The target is a thiamine phosphate synthase/TenI domain-containing protein from Chloroflexota.

Target sequence (possibly a single domain): MNKLPQKILCFVTPYLPKQEKYNAFLEFTKYAIDGGVNMIQIRDKNTAINLLEKFSEKIYQIAGNEICIMINSKFPSLSSHISGTHFPEEINISKFSSLPKNKLYGQSVHSINSAINSEKNKLDYIIAGSVFKSHSHPNGIYSGTKLIKNISNKTNIPIIAIGGITEQNAESVIESGADGIALISEITKNKNPYNITKSLSKIIGIR

Starting nanobody, numbered sequentially along the chain: QVQLVESGGGLVQPGRSLRLSCAASGYRRNIARMAWYRQAPGKQRELVASITIFGKTNYADSVKGRFTISRDNGKNTVYLQMNSLKPEDTAVYYCNVNFSDYWGQGTQVTVSS

The predicted pose of the binder on its target:
């Protein structure tokens, strides 16, 4: 039975690495896990789901059963080595007939209304953002911790916050009602992410 | 269905102590903040004390040094130890989580000789 961690430090991949960079990426990921990452979302919008599933097997081999491995996809994945599927915000979950009970399901949200809808669809968690300015989206719209507070006030679904979260602001994100944080460039800036993930893990209350 | 149940109120003489508790149930998430508010007749509800999941506390000036807030994260329960009670502390006490708009029935505290 797959379980969502109580307090979540999630690494979201920016894309699948090219084959010659696989070993370096897997080593990077192992350092992140050793530092406290307990959820990995395998994400590449330009890659077929079967390639995401093949790559997730490699992640599973270094991570084992204790790490929550999610595939970001428009379609649910039933692969035995993943914990479940994370859906983009635009996907209408109610159109899937029956999702297996032994898998986890999450969805991206950018508003309180979409968060409420995800809860109505009985998803296991949401990723809410973007909270702060980031290198990836310097000119985007940023909701601050107010989005997290508003969702927390109106829903009971677990909340993972994403977007520009750093050692300096992570505590405020958790205090606003998030159950965890998700990071992309904030981790990938470092060749060895161990120290940054260990620091963030301590700040958000993972041990 | 989320629920908040306050208890521990009563009638006490000035200078005595009471311990309030509030159990939160039905939550699927960590509770980032727990707080006690109070409301005397004809007055607005006011913050008494708050505590975060990390144990950071905040107290109203009128209760500093007399009241202590604490929480048990495993039971989703918040406590308010109220020492050296004064007639001015007479109010209905409510607990609150995560700045929500949800309020329970509260528990009455009456301090009088």
């Amino acid at each position: 039975m797959n379980k969502l961690p109580q307090k979540i430090l999630c690494f979201v991949t920016p894309y699948l690495p090219k084959q010659e960079k696989y070993n370096a990426f897997l080593e990077f990921t192992k350092y992140a896990i050793d530092g406290g990452v307990n959820m990995i979302q395998i994400r590449d919008k330009n890659t077929a789901i079967n390639l995401l599933e093949k790559f997730s097997e490699k992640i599973y081999q270094i991570a084992g059963n204790e790490i929550c491995i999610m595939i970001n996809s428009k379609f649910p994945s039933l692969s035995s080595h993943i914990s479940g599927t994370h859906f983009p915000e635009e996907i209408n979950i109610s159109k899937f007939s029956s999702l297996p009970k032994n898998k986890l399901y999450g969805q991206s949200v950018h508003s309180i209304n979409s968060a409420i809808n995800s809860e109505k669809n009985k998803l296991d968690y949401i990723i809410a953002g973007s909270v702060f300015k980031s290198h990836s989206h310097p000119n985007g719209i940023y909701s601050g911790t107010k989005l997290i507070k508003n969702i927390s006030n109106k829903t009971n679904i677990p909340i993972i916050a994403i977007g520009g979260i750093t050692e300096q602001n992570a505590e405020s994100v958790i205090e606003s009602g998030a159950d965890g944080i998700a990071l992309i460039s904030e981790i990938t800036k470092n060749k060895n992410p161990y120290n940054i993930t260990k620091s963030l893990s301590k700040i958000i209350g993972i041990r | 269905q989320v629920q908040l149940v306050e208890s521990g109120g009563g009638l006490v003489q000035p200078g005595r102590s009471l311990r309030l508790s509030c159990a939160a149930s039905g939550y699927r998430r960590n509770i980032a903040r727990m707080a006690w508010y109070r409301q005397a007749p004809g007055k607005q509800r006011e913050l008494v004390a708050s505590i975060t999941i990390f144990g950071k506390t905040n107290y109203a000036d009128s209760v500093k040094g007399r009241f202590t807030i604490s929480r048990d994260n495993g039971k989703n329960t918040v406590y308010l130890q109220m020492n050296s009670l004064k007639p001015e502390d007479t109010a209905v006490y409510y607990c609150n989580v995560n700045f929500s708009d949800y309020w329970g029935q509260g528990t009455q505290v009456t301090v009088s000789s």

All structures and binding outcomes are computational predictions rather than measurements.

## Design 1

T52N+D101N is far inferior to the starting nanobody by the score. Originally, T52 in CDR2 packs against target E175, and D101 in CDR3 forms a salt bridge with target K154. Asparagine removes a methyl group at the first site and a charge at the second, but the variant has no reliable pose to show whether either loss matters. The starting nanobody remains the current lead.

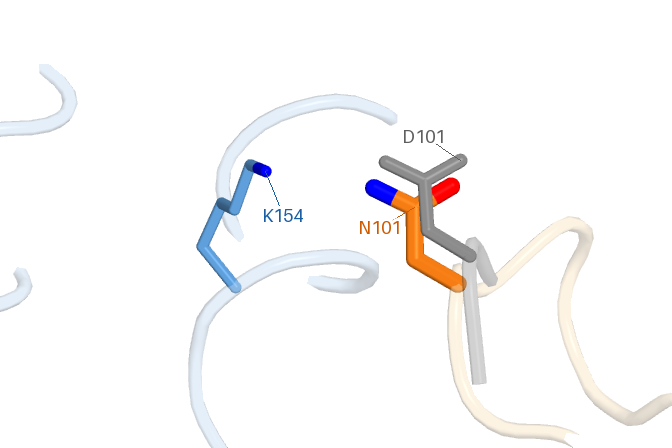
D101N near target K154, overlaid on the earlier pose, with the old side chain gray, the new one orange and target residues blue. In every panel, a dashed line is a polar contact in that particular model; the text goes by what most predictions agree on, which may be fewer bonds.

## Design 2

F54Y+Y102W gives a better predicted binder. In CDR2, tyrosine keeps the packing of F54 against target E171, I174 and E175, and adds packing on I203 and a hydrogen bond to its backbone, as a ring hydroxyl permits. In CDR3, Y102 has no persistent contact, whereas the larger W102 lies against target T155 and N156. Elsewhere, binder R29 gains a salt bridge with target D179, while binder R28 and R29 each lose a hydrogen bond to the target backbone. Either substitution may contribute, and both enter the current lead.

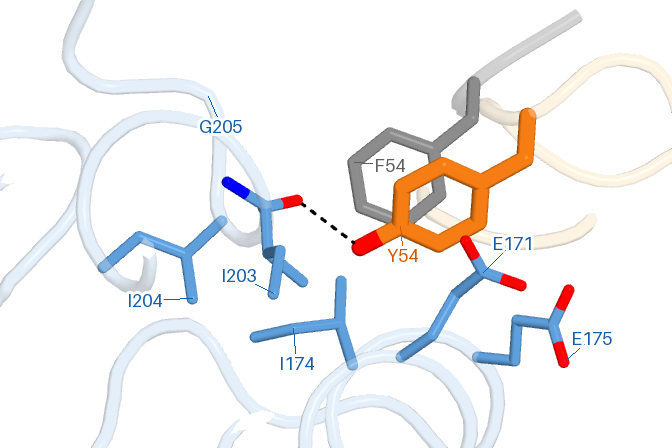
F54Y beside target E171, I174, E175 and I203.

## Design 3

G26N+Y54H is inferior to the current lead by the score. Position 26 in CDR1 keeps its main-chain hydrogen bond to target N156. H54 still bonds to the target I203 backbone and adds a bond to E175, but no longer packs on I203, and binder F99 loses contact with target S176. Hydrogen bonds gained here and in CDR3 may not compensate for the reduced packing, although G26N could also be responsible.

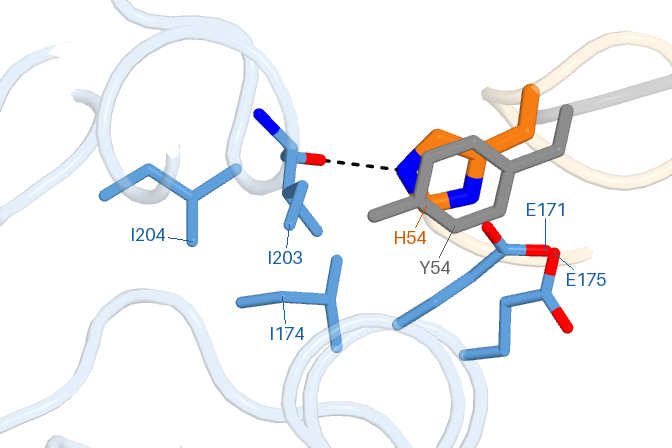
Y54H beside target E171, I174, E175 and I203.

## Design 4

With G26R+D101Q, the nanobody is superior by the score. R26 makes the same main-chain bond to target N156 as glycine, with no new contact to explain a gain. Q101 retains the backbone pairing and packing with target N153, and trades the K154 salt bridge for packing on that lysine and a hydrogen bond to its backbone. A longer, neutral amide plausibly suits this site, and a negative charge is evidently dispensable. Both substitutions join the current lead.

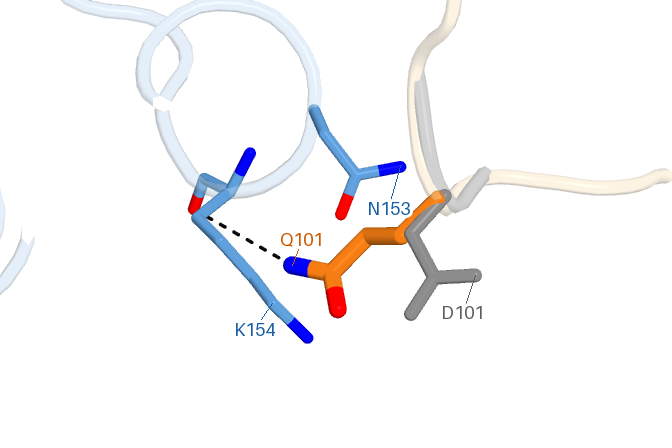
D101Q beside target N153 and K154.

## Design 5

R29P+Y54F is a much poorer predicted binder. In the current lead, R29 of CDR1 packs along target N156 through I159, hydrogen-bonds to S152 and the backbones of I157 and G177, and forms a salt bridge with D179. Proline, short and without a hydrogen-bond donor, touches only target Q6. Binder R28 takes over contacts with target S152, G177 and D179, apparently without making up the loss. F54 keeps its packing but gives up the bond to target I203. The disrupted arginine network is the likelier main cause.

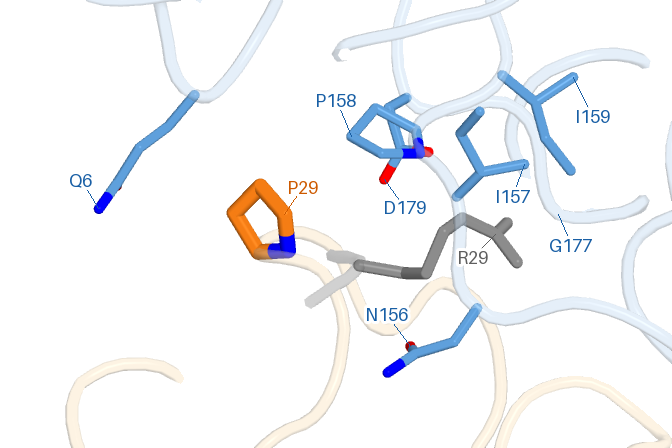
R29P with target Q6, N156 through I159, G177 and D179.

## Design 6

The score places Y27M+N30G far below the current lead. In CDR1, Y27 packs on target N156, which methionine only grazes. N30 hydrogen-bonds to target Q6 and D179 and packs on Q6 and K7, whereas glycine preserves only the main-chain bond to D179. The pose shifts, and binder R29 loses its links to target G177 and the charge of D179. This suggests that one or both original side chains help position the loop.

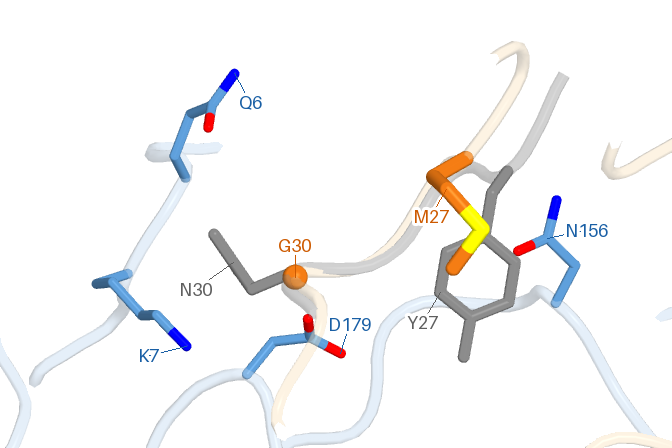
N30G and Y27M with target Q6, K7, N156 and D179.

## Design 7

N30S+Y54F yields a poorer predicted binder. Serine keeps the packing on target K7 and the main-chain bond to D179, but seems too short to reproduce the other hydrogen bonds of asparagine. F54 packs on target E171, I174, E175 and I203, yet lacks a hydroxyl for the I203 backbone. Binder T52 also loses a hydrogen bond to target E175. Polar contacts thus disappear from two loops, and their effects cannot be separated.

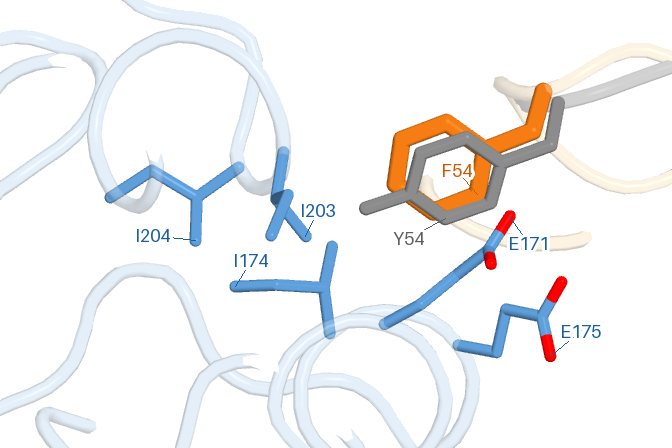
Y54F beside target E171, I174, E175 and I203.

## Design 8

R28Y+N98W is markedly inferior by the score. R28 in CDR1 packs on target N156 and bonds to it through the main chain, while N98 in CDR3 lies only loosely against target S152, N153 and G177. The variant cannot be placed with confidence. Tryptophan may be too bulky for that space, or tyrosine may unsettle CDR1, but the contacts cannot decide between these explanations.

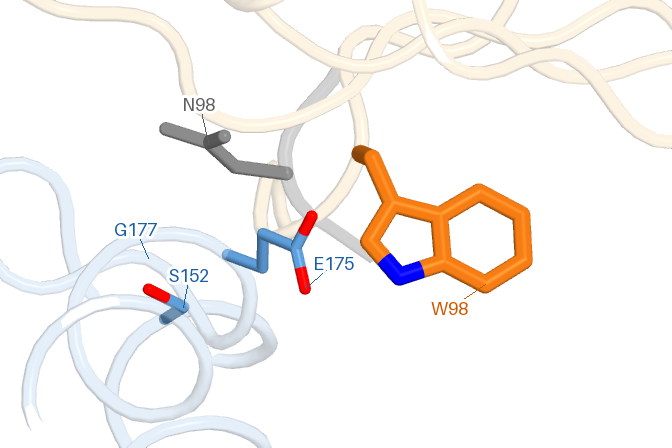
N98W near target S152, E175 and G177, overlaid on the earlier pose.

## Design 9

Combining N30S+Q101D produces a far poorer predicted binder. S30 retains only the main-chain bond to target D179. D101 restores the salt bridge with target K154 but gives up the packing of glutamine and its bond to the K154 backbone, and binder T52 disengages from target E175. The drop exceeds that of design 7, which shares N30S, consistent with a preference for glutamine at position 101.

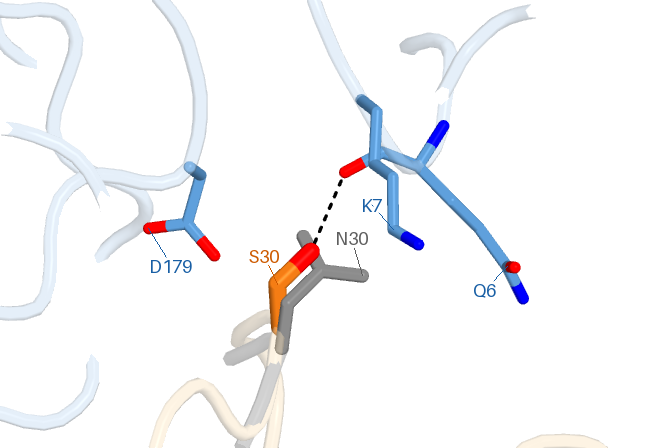
N30S beside target Q6, K7 and D179.

## Design 10

By the score, R29S+Y54E is far inferior to the current lead. No dependable pose emerges. Serine has neither the charge to pair with target D179 nor the length to span S152, I157 and G177 as arginine does. Glutamate at position 54 would replace an aromatic ring with a negative charge beside target E171 and E175. Lost anchoring and charge repulsion are both plausible causes.

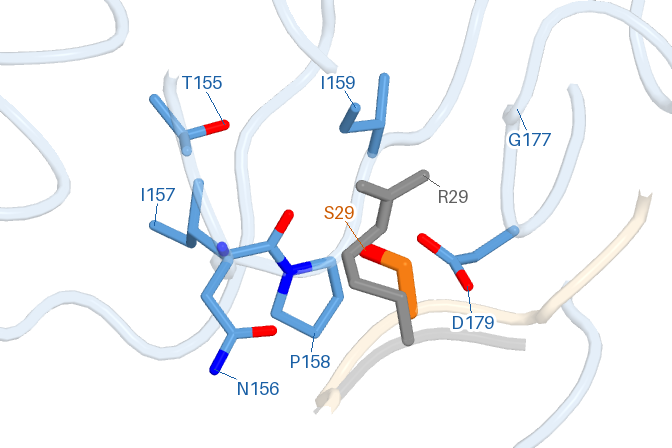
R29S near target N156 through I159, G177 and D179, overlaid on the earlier pose.

## Design 11

Y27F+Y54M makes a much poorer predicted binder. F27 scarcely reaches target N156, where tyrosine packs. M54 contacts target I204 instead of E171, I174 and E175, and the bond to the I203 backbone disappears. A flexible hydrophobic chain seems a poor replacement for the flat ring at position 54, although the change at position 27 may also count.

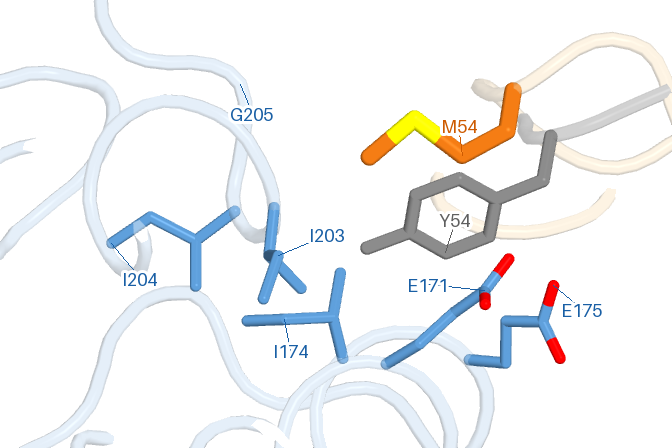
Y54M with target E171, I174, E175, I203 and I204.

## Design 12

The pair N30S+N98S is strongly inferior by the score. Serine at position 30 again loses the contacts with target Q6 and the side-chain bond to D179. At position 98, light contact with target S152, N153 and G177 shrinks to S152 alone, while binder A32 moves from target I174 to E175. Every design containing N30S fares worse, which points to the asparagine, but the small contact change at position 98 does not explain why this drop exceeds that of design 7.

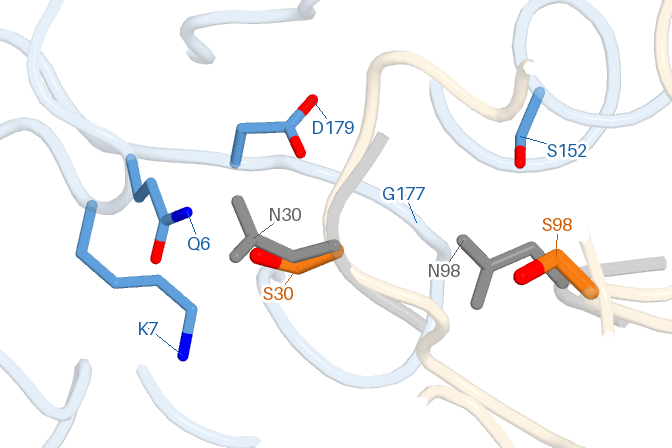
N30S and N98S with target Q6, K7, S152, G177 and D179.

## Design 13

Y27L+R28I is a far poorer predicted binder than the current lead. Both original residues pack on target N156, and R28 adds a main-chain bond to it. The variant has no trustworthy pose. Two branched aliphatic side chains may be ill suited to this polar contact, or may alter the loop that presents binder R29 and N30.

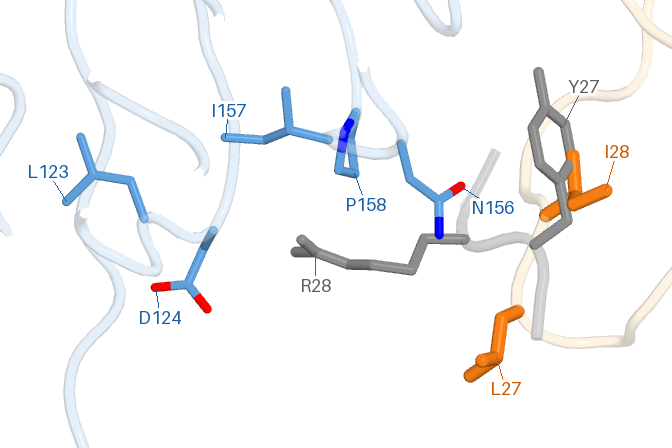
R28I and Y27L near target L123, D124, N156, I157 and P158, overlaid on the earlier pose.

## Design 14

R33Y+G55D is superior to the current lead by the score. Position 33 in CDR1 only brushes target E175, whether arginine or tyrosine, and position 55 in CDR2 makes no lasting contact as glycine or aspartate. The contacts therefore do not explain the gain, and an effect on loop shape is only a possibility. Both substitutions are carried into the current lead.

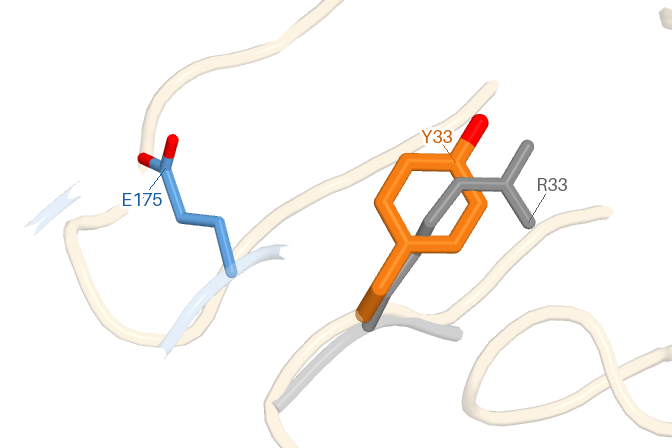
R33Y near target E175.

## Design 15

R28F+N30R gives a much poorer predicted binder. It replaces the arginine lying against target N156 and the asparagine linking target Q6 and D179, and the resulting pose is uncertain. Arginine at position 30 could in principle pair with D179, but it may be too long for the site and would bring positive charge near target K7. Neither substitution is retained.

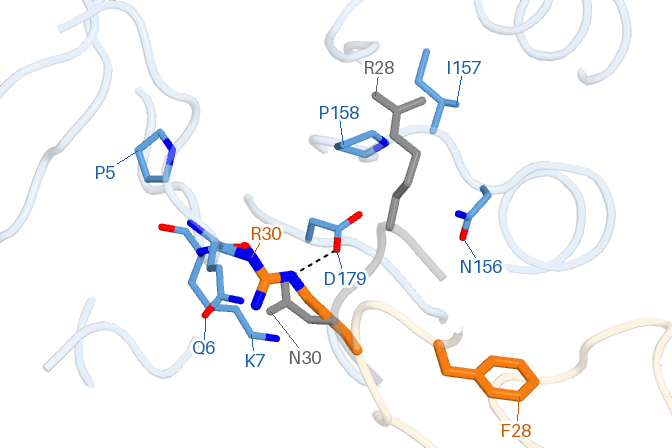
N30R and R28F with target Q6, K7, N156 and D179.

## Final design and target preferences

Design 14 is the best overall, carrying G26R+R33Y+F54Y+G55D+D101Q+Y102W. It is a far better predicted binder than the starting nanobody, and its interface is modelled with confidence.

Final sequence: QVQLVESGGGLVQPGRSLRLSCAASRYRRNIAYMAWYRQAPGKQRELVASITIYDKTNYADSVKGRFTISRDNGKNTVYLQMNSLKPEDTAVYYCNVNFSQWWGQGTQVTVSS

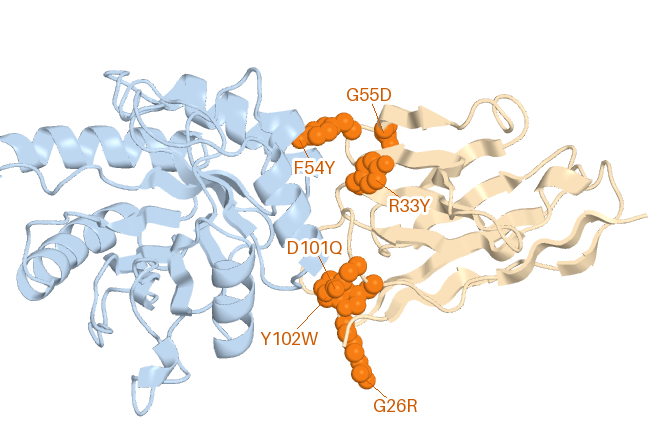
The final complex, with the target pale blue, the binder pale orange and side chains differing from the start as orange spheres.

The predictions favor a binder anchored through CDR1, with a long, cationic R29 reaching target S152, I157, G177 and D179, and the amide of N30 bridging target Q6 and D179. Binder Y27 and R28 are best kept beside target N156. In CDR2, the preferred residue at position 54 is tyrosine, whose ring covers target E171, I174 and E175 while it bonds to the I203 backbone. Binder T52 packs on target E175, and binder K56, though never varied, pairs with both glutamates. In CDR3, the favored arrangement places F99 on target K149 and S176, a neutral Q101 along N153 and K154, and a broad W102 on T155 and N156.

The predictions disfavor shortening residue 29, replacing N30, putting hydrophobic residues at position 28, changing N98 to tryptophan or serine, and making position 54 acidic or nonaromatic. Because substitutions always come in pairs, each of these preferences remains an inference.